A methionine in a loop, followed directly by a proline and a valine at the start of a helix, marked the binding site on this target, the Activator of Hsp90 ATPase homologue 1/2-like C-terminal domain-containing protein from Gammaproteobacteria. Nothing was measured: all structures and effects on binding were computed.

Target sequence: MVSEQLSMFEGQSQNPAPTDKPSTIYLTKTVNASNQKVFDQWLMPVFIGEWMFGPKVQQEQVVSLENKVRKGGEFAFKVIRKGTEIEHSGEYIELDVPNKLVFSWSDSLHRSSKSRVTALFQEANNKTRLKIIIKLDPKLYNEKDSLKNQWSARCSALAAKFK

Starting design, an 83-residue minibinder: MTKEELKEIKKVYKKYEKKLKKLFKKNGLEKEIDKYLKKFEEYAEDYIEISKNVKQALKYLKVAYLNIKFQLKIELKKRKKKK

Co-folded model of the target and the binder:
Amino acid sequence: MVSEQLSMFEGQSQNPAPTDKPSTIYLTKTVNASNQKVFDQWLMPVFIGEWMFGPKVQQEQVVSLENKVRKGGEFAFKVIRKGTEIEHSGEYIELDVPNKLVFSWSDSLHRSSKSRVTALFQEANNKTRLKIIIKLDPKLYNEKDSLKNQWSARCSALAAKFK
Amino acid sequence: MTKEELKEIKKVYKKYEKKLKKLFKKNGLEKEIDKYLKKFEEYAEDYIEISKNVKQALKYLKVAYLNIKFQLKIELKKRKKKK
């Protein structure tokens, strides 16, 4: 009697995977610095070379870091990884200094792909909660875990700059 | 931004420009100076444009200078490898 009523409710807990939604990466990292200090690490080529393309992420040699930091400005970050030159490029869509950054992101390993990255810099108690939201180009569906691991390592390297 | 604030920014910009000229000459890269000063100007203009006040603009001028020093470090490493 009670077991019969329980069986009537057993099939209702499963959420279907959203098959029509873009694949999205979510990352959160606490950084022991003000939001202005953390924001500066994202825009400045000298800092980008240290945390995004530094040895704590993977073995890469920086070839060039071009960065036109304004709404509609373009960037191009070229590195050598395992003997292959890789260009990361994009356009700044939104800059709300020091709270928010939105830019497109492409790389030469995944031709014609274009993802959208949102970085939120939420300061509290002299620390920053960095939230990274990456709307992946549909072509990158099979690369989600790899890209998440890469961006997670980058965020960890950034955080390590501020003990 | 006031006239006095712009004057301060220009003064600090010229200070870093002079430092870069000395640094490139010290490292035997006199022929490269104009190329890198053009890059410094481009970085400085972009960073000043996103600045909200003069204090941030001056901080960002220092970062533009540091970016060019970073490019110099890369260039020197390339020249060592060719030997």

The binder met the target with its second and third helices. Its Y47, Y60 and V63 surrounded the methionine, target M44, while its Y43 and N67 lay against target P45. Each candidate was made from, and compared with, the best design so far.

## Candidate 1: D46->E + L66->F

Predicted engagement of the target by the D46->E + L66->F variant stayed about the same. The longer glutamate kept the salt bridge to target R70 and also reached target K68 and the V69 backbone. Binder K59 lost its salt bridge to target D40, perhaps offsetting this, and position 66 found no lasting partner. The starting design was retained.

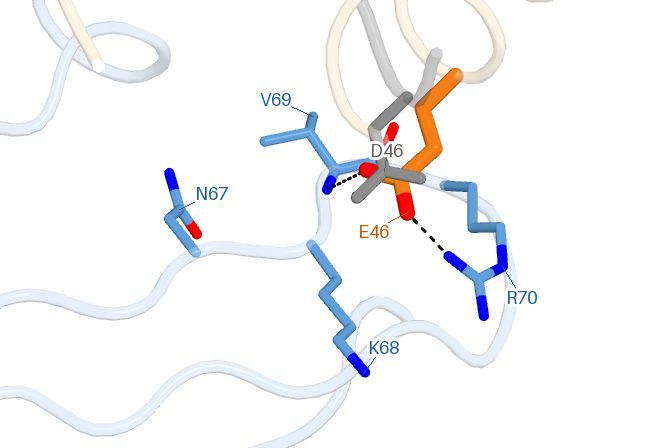
D46->E beside target K68, V69 and R70, with the old side chain gray, the new one orange and target residues blue. Dashes in these pictures mark polar contacts in a single prediction; only those that persist from model to model count as bonds in the text.

## Candidate 2: Y43->F + Y47->A + K52->R

With Y43->F + Y47->A + K52->R built in, the binder was predicted to be a far looser partner. It could not be placed reliably. The original residues had touched target P45, M44, V69 and V97, and removing the Y47 ring from M44 and V69 was a plausible, unproven cause.

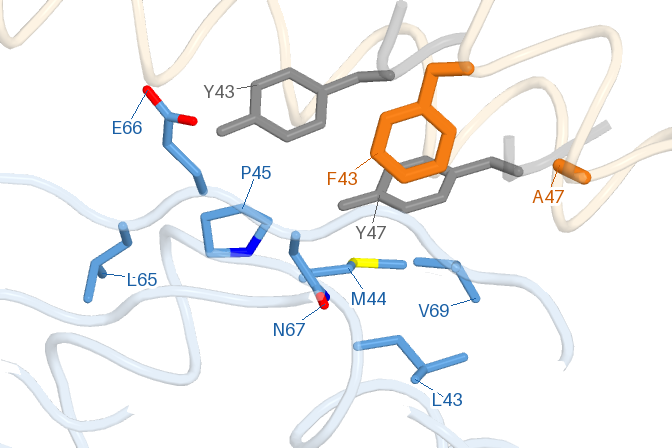
Y43->F + Y47->A near target M44, P45 and V69.

## Candidate 3: N67->L + K81->N

The modelled interface after N67->L + K81->N was far less stable. Binder N67 had hydrogen-bonded to the backbone of target V46, and binder K81 to target Q61. Leucine's side chain cannot form such a bond and asparagine is shorter than lysine, so both links may have failed, though the new pose was uncertain.

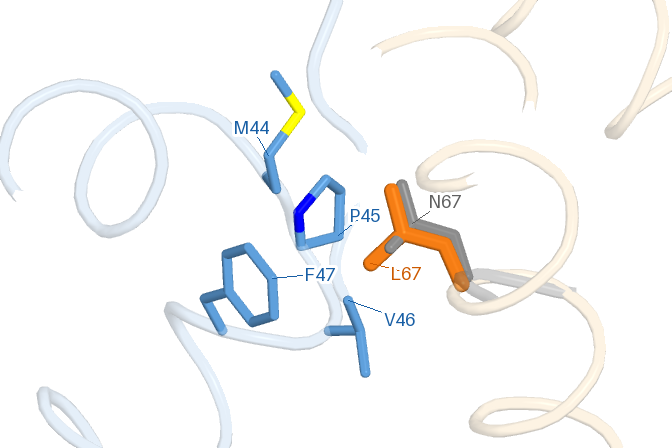
N67->L, laid onto the earlier design's pose, near target P45 and V46.

## Candidate 4: Y47->D + E49->N

Owing to Y47->D + E49->N, the complex was predicted to weaken. No dependable pose emerged. Binder E49 had lacked a regular partner, so suspicion fell on position 47, where a short, charged side chain replaced a ring facing the nonpolar target M44 and V69.

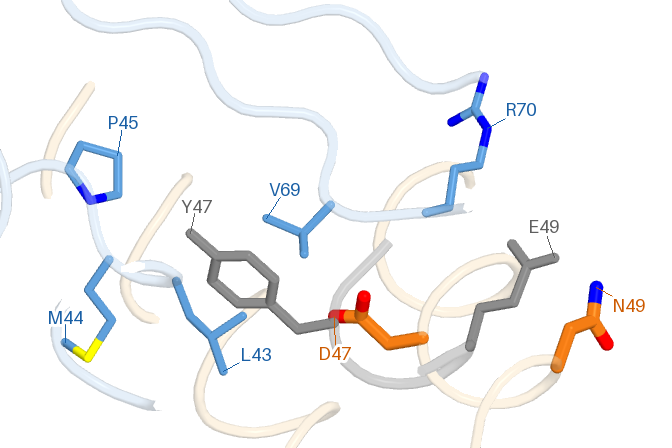
Y47->D + E49->N near target M44, V69 and R70.

## Candidate 5: D46->K + Y60->V

Computed engagement by the D46->K + Y60->V variant waned sharply. Its placement was unclear, but lysine put a positive charge where aspartate had paired with target R70. Valine also lacked the ring and hydroxyl with which binder Y60 had covered target M44 and bonded to target Q36 and D40. Either change could have hurt.

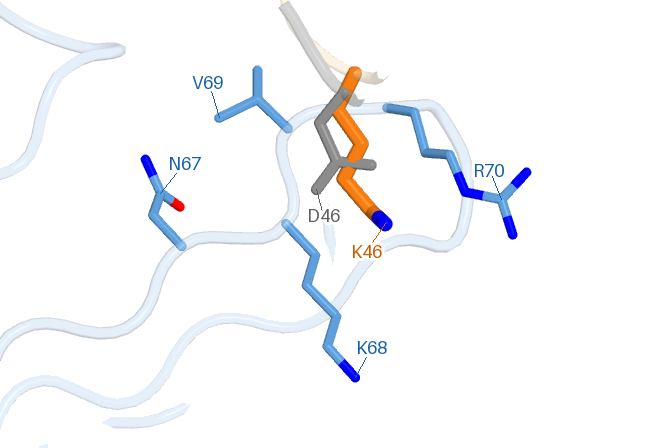
D46->K beside target K68, V69 and R70.

## Candidate 6: Y60->W + I74->T

Engineering in Y60->W + I74->T made the binder a looser partner in the prediction. Binder I74 had only grazed target V62 and V63, whereas Y60 had fitted against target D40 and M44. Tryptophan's greater bulk and missing hydroxyl may have spoiled that fit, but no trustworthy pose showed it.

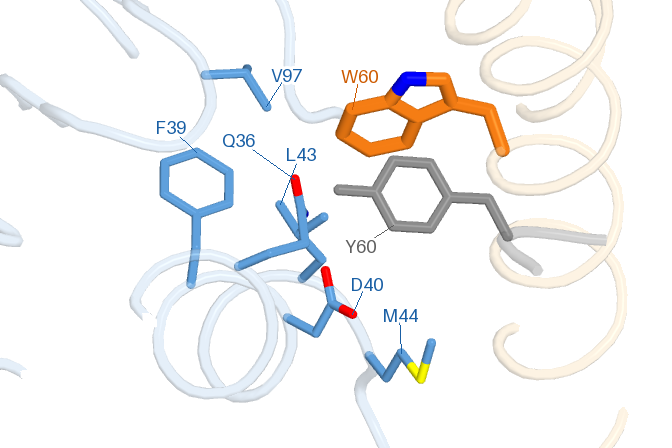
Y60->W near target Q36, D40 and M44.

## Candidate 7: D46->Q + Q56->R

After D46->Q + Q56->R, the interface was predicted to be far more stable. Binder Q46 traded the salt bridge with target R70 for contact with target K68 and a hydrogen bond to the V69 backbone. Binder R56 leaned on target Q36, where glutamine had made a hydrogen bond. Binder V63 also reached target F47, while binder K52 and K59 lost their polar links to target V97 and D40.

Glutamate at position 46 had made the same new contacts without an overall gain, so these did not fully explain the result. Both substitutions were carried forward.

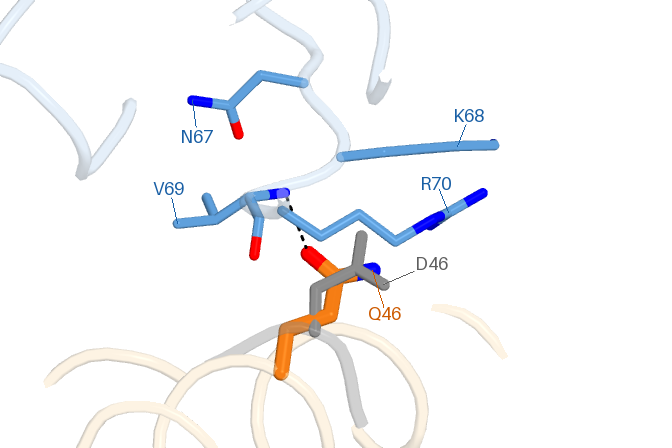
D46->Q beside target K68, V69 and R70.

## Candidate 8: K59->F + V63->G

As a result of K59->F + V63->G, the modelled complex strengthened. Binder K59 had been left without a partner, whereas F59 settled against target D40 and M44. Glycine gave up most of valine's contact with target M44 and F47, but may have made room for the ring one helical turn away. Binder Y47 gained a hydrogen bond to the target L43 backbone, and binder R56 a salt bridge to target D40. This became the best design so far.

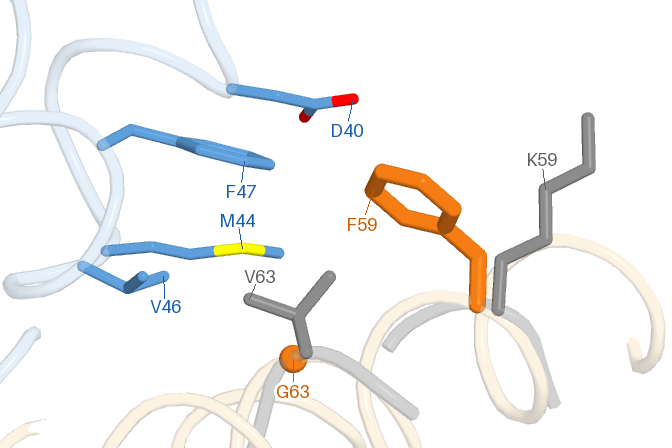
K59->F + V63->G near target D40, M44 and F47.

## Candidate 9: Q46->V + G63->V

Engagement by the Q46->V + G63->V variant was predicted to fall steeply. Binder V46 touched target V69 and R70 but could not replace glutamine's bond to the backbone. The restored binder V63 met target M44 while F59 lost it, suggesting that the two competed for space.

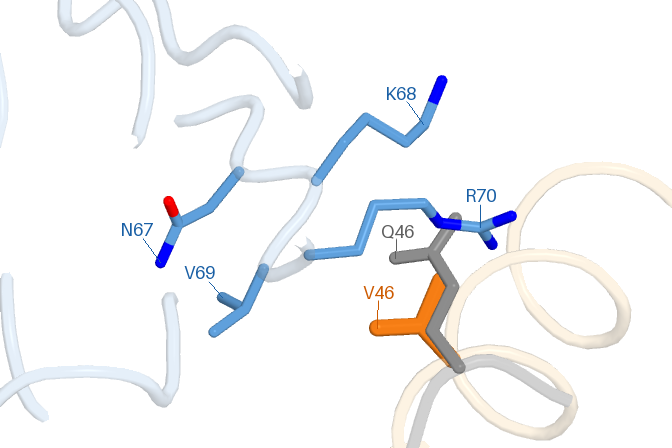
Q46->V beside target K68, V69 and R70.

## Candidate 10: K39->N + I50->W

Given K39->N + I50->W, the binder was expected to hold the target more loosely. Isoleucine had touched target V97, and tryptophan added target L43, V69 and L95. However, binder Y47 lost V69, and position 39 lost its salt bridge to target E66. The wider nonpolar contact apparently did not repay those losses.

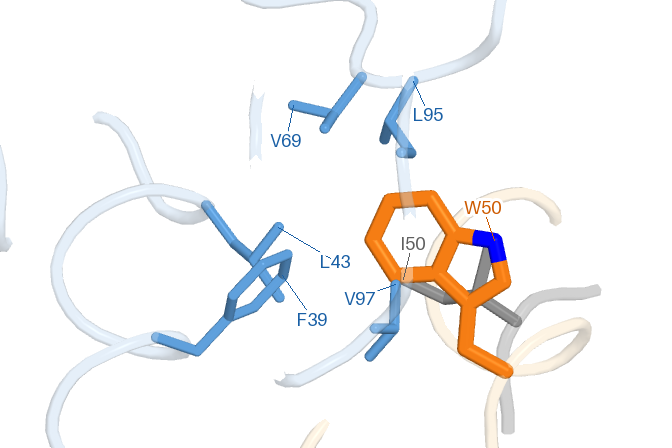
I50->W among target L43, V69, L95 and V97.

## Candidate 11: Y43->R + Y60->E

The computed interface after Y43->R + Y60->E was much less stable. Charged side chains replaced rings that had covered target P45 and M44, and no pose could be trusted. Glutamate may also have been repelled by target D40, formerly a hydrogen-bond partner of binder Y60.

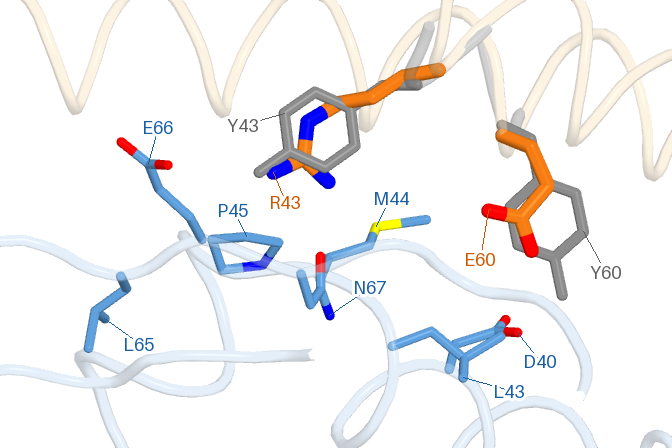
Y43->R + Y60->E, laid onto the earlier design's pose, near target D40, M44 and P45.

## Candidate 12: K39->G + F70->E

Owing to K39->G + F70->E, the predicted complex weakened. Neither new residue kept a hold on the target. Glycine removed the salt bridge to target E66, and glutamate abandoned target P45, V46, V62 and L65, a nonpolar patch probably ill suited to a charge.

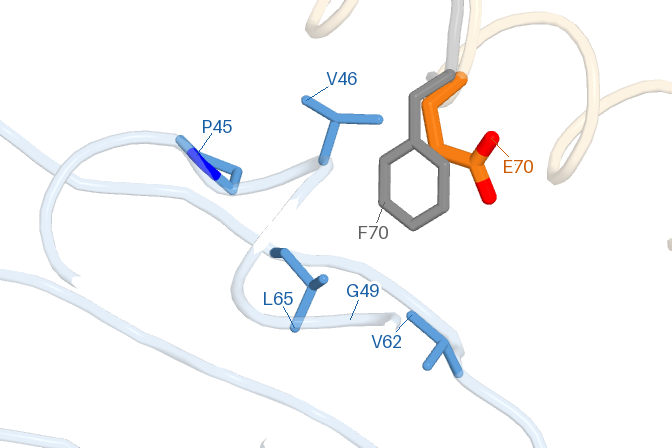
F70->E near target P45, V46, V62 and L65.

## Candidate 13: Q46->F + F59->Y + L66->F

Modelled engagement by the Q46->F + F59->Y + L66->F variant waned. Like valine before it, binder F46 rested on target V69 and R70 without the backbone hydrogen bond. Binder Y59 only skimmed target D40 and M44, perhaps because its hydroxyl fitted poorly, and position 66 stayed marginal.

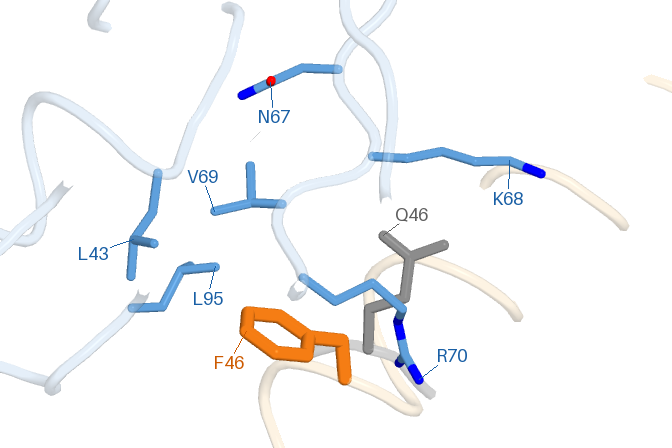
Q46->F beside target K68, V69 and R70.

## Candidate 14: Y43->Q + F70->I

With Y43->Q + F70->I introduced, the target was predicted to find the binder a looser partner. Glutamine hydrogen-bonded to target N67 but no longer covered target P45. Isoleucine kept only target V46 from the patch that phenylalanine had spanned, suggesting that reach mattered as well as hydrophobicity.

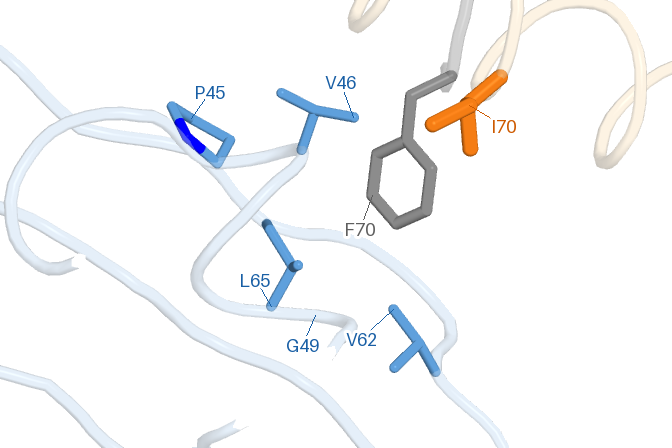
F70->I near target P45, V46, V62 and L65.

## Candidate 15: Y43->R + F59->M + I74->W

Following Y43->R + F59->M + I74->W, the interface was computed to be far less stable. Each new residue found partners: arginine paired with target E66, methionine met target D40, M44 and F47, and tryptophan reached target Q61, V63 and I80. Yet binder positions 43 and 70 lost target P45, binder Y47 lost target M44, and binder N67 moved its hydrogen bond from target V46 to L65. These central losses probably outweighed the gains.

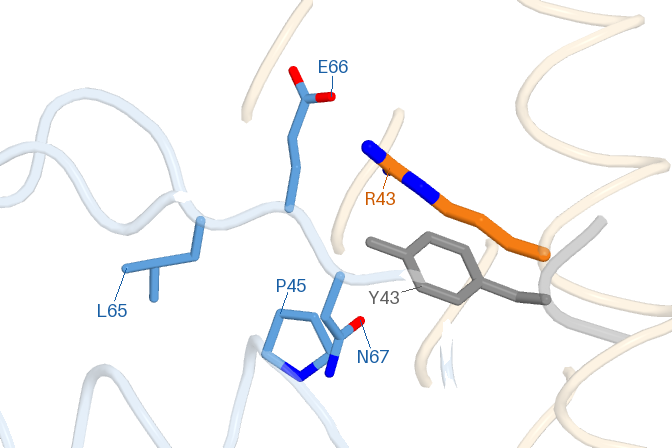
Y43->R near target P45, E66 and N67.

## Candidate 16: E45->R + F70->Y + K77->R

Through E45->R + F70->Y + K77->R, the complex was predicted to strengthen. Unlike the lysine it replaced, binder R77 lay along target Q61 and hydrogen-bonded to the V62 backbone, while neighbouring K78 gained contact with target V63. Binder Y70 kept a ring over target P45, V46 and L65, and R45 had no stable partner. The new arginine bond was a likely contributor, though not isolated. All three substitutions were kept.

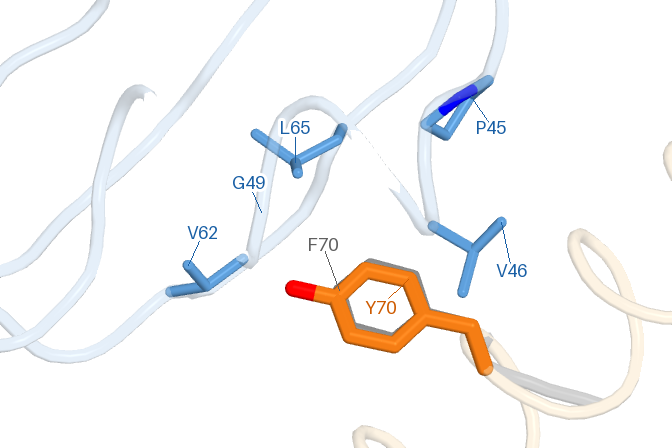
F70->Y near target P45, V46 and L65.

## Candidate 17: K55->E + L66->E + N67->S

Predicted engagement by the K55->E + L66->E + N67->S variant declined. Local contacts did not explain it: serine preserved asparagine's links to target P45 and V46, and the other two positions remained peripheral. Elsewhere, binder Y43 exchanged a hydrogen bond to target N67 for one to the L65 backbone, and binder Y70 shifted from target P45 to G49. The substitutions were dropped.

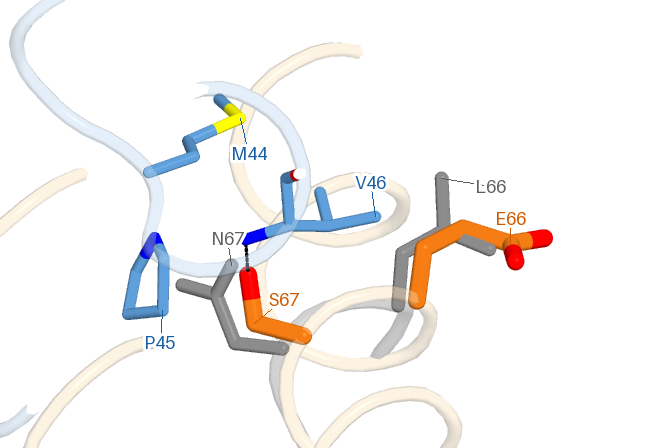
L66->E + N67->S near target M44, P45 and V46.

## The final design and its lessons

Candidate 16 was the best overall, predicted to bind far better than the start. It carried E45->R + D46->Q + Q56->R + K59->F + V63->G + F70->Y + K77->R.

Final sequence: MTKEELKEIKKVYKKYEKKLKKLFKKNGLEKEIDKYLKKFEEYARQYIEISKNVKRALFYLKGAYLNIKYQLKIELRKRKKKK

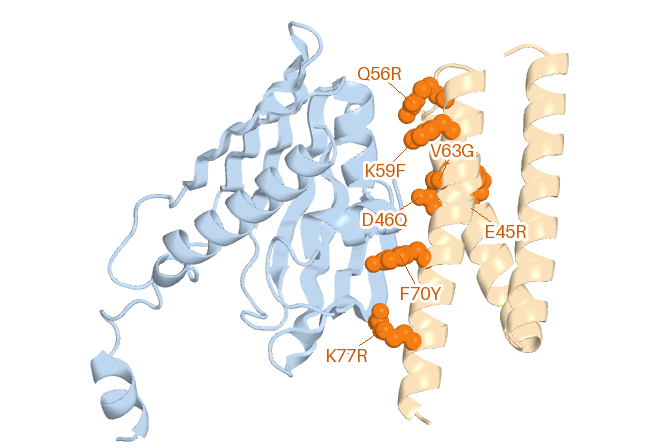
The final complex, with the target pale blue, the binder pale orange and side chains that differ from the start as orange spheres.

The predictions favored an aromatic shell around target M44, P45 and V46: tyrosines at binder positions 43, 47 and 60, phenylalanine at 59 paired with glycine at 63, and tyrosine or phenylalanine at 70. Around it, they favored polar side chains that could bond to the target's backbone, as binder Q46, N67 and R77 did, and positive charges at binder positions 39 and 56 facing target E66 and D40.

Because substitutions came in groups, these preferences remained inferences. Predicted binding suffered in candidates that replaced the core rings with small or charged residues, made position 46 nonpolar, removed the lysine at 39, or added a bulky tryptophan at the rim at the cost of central contacts.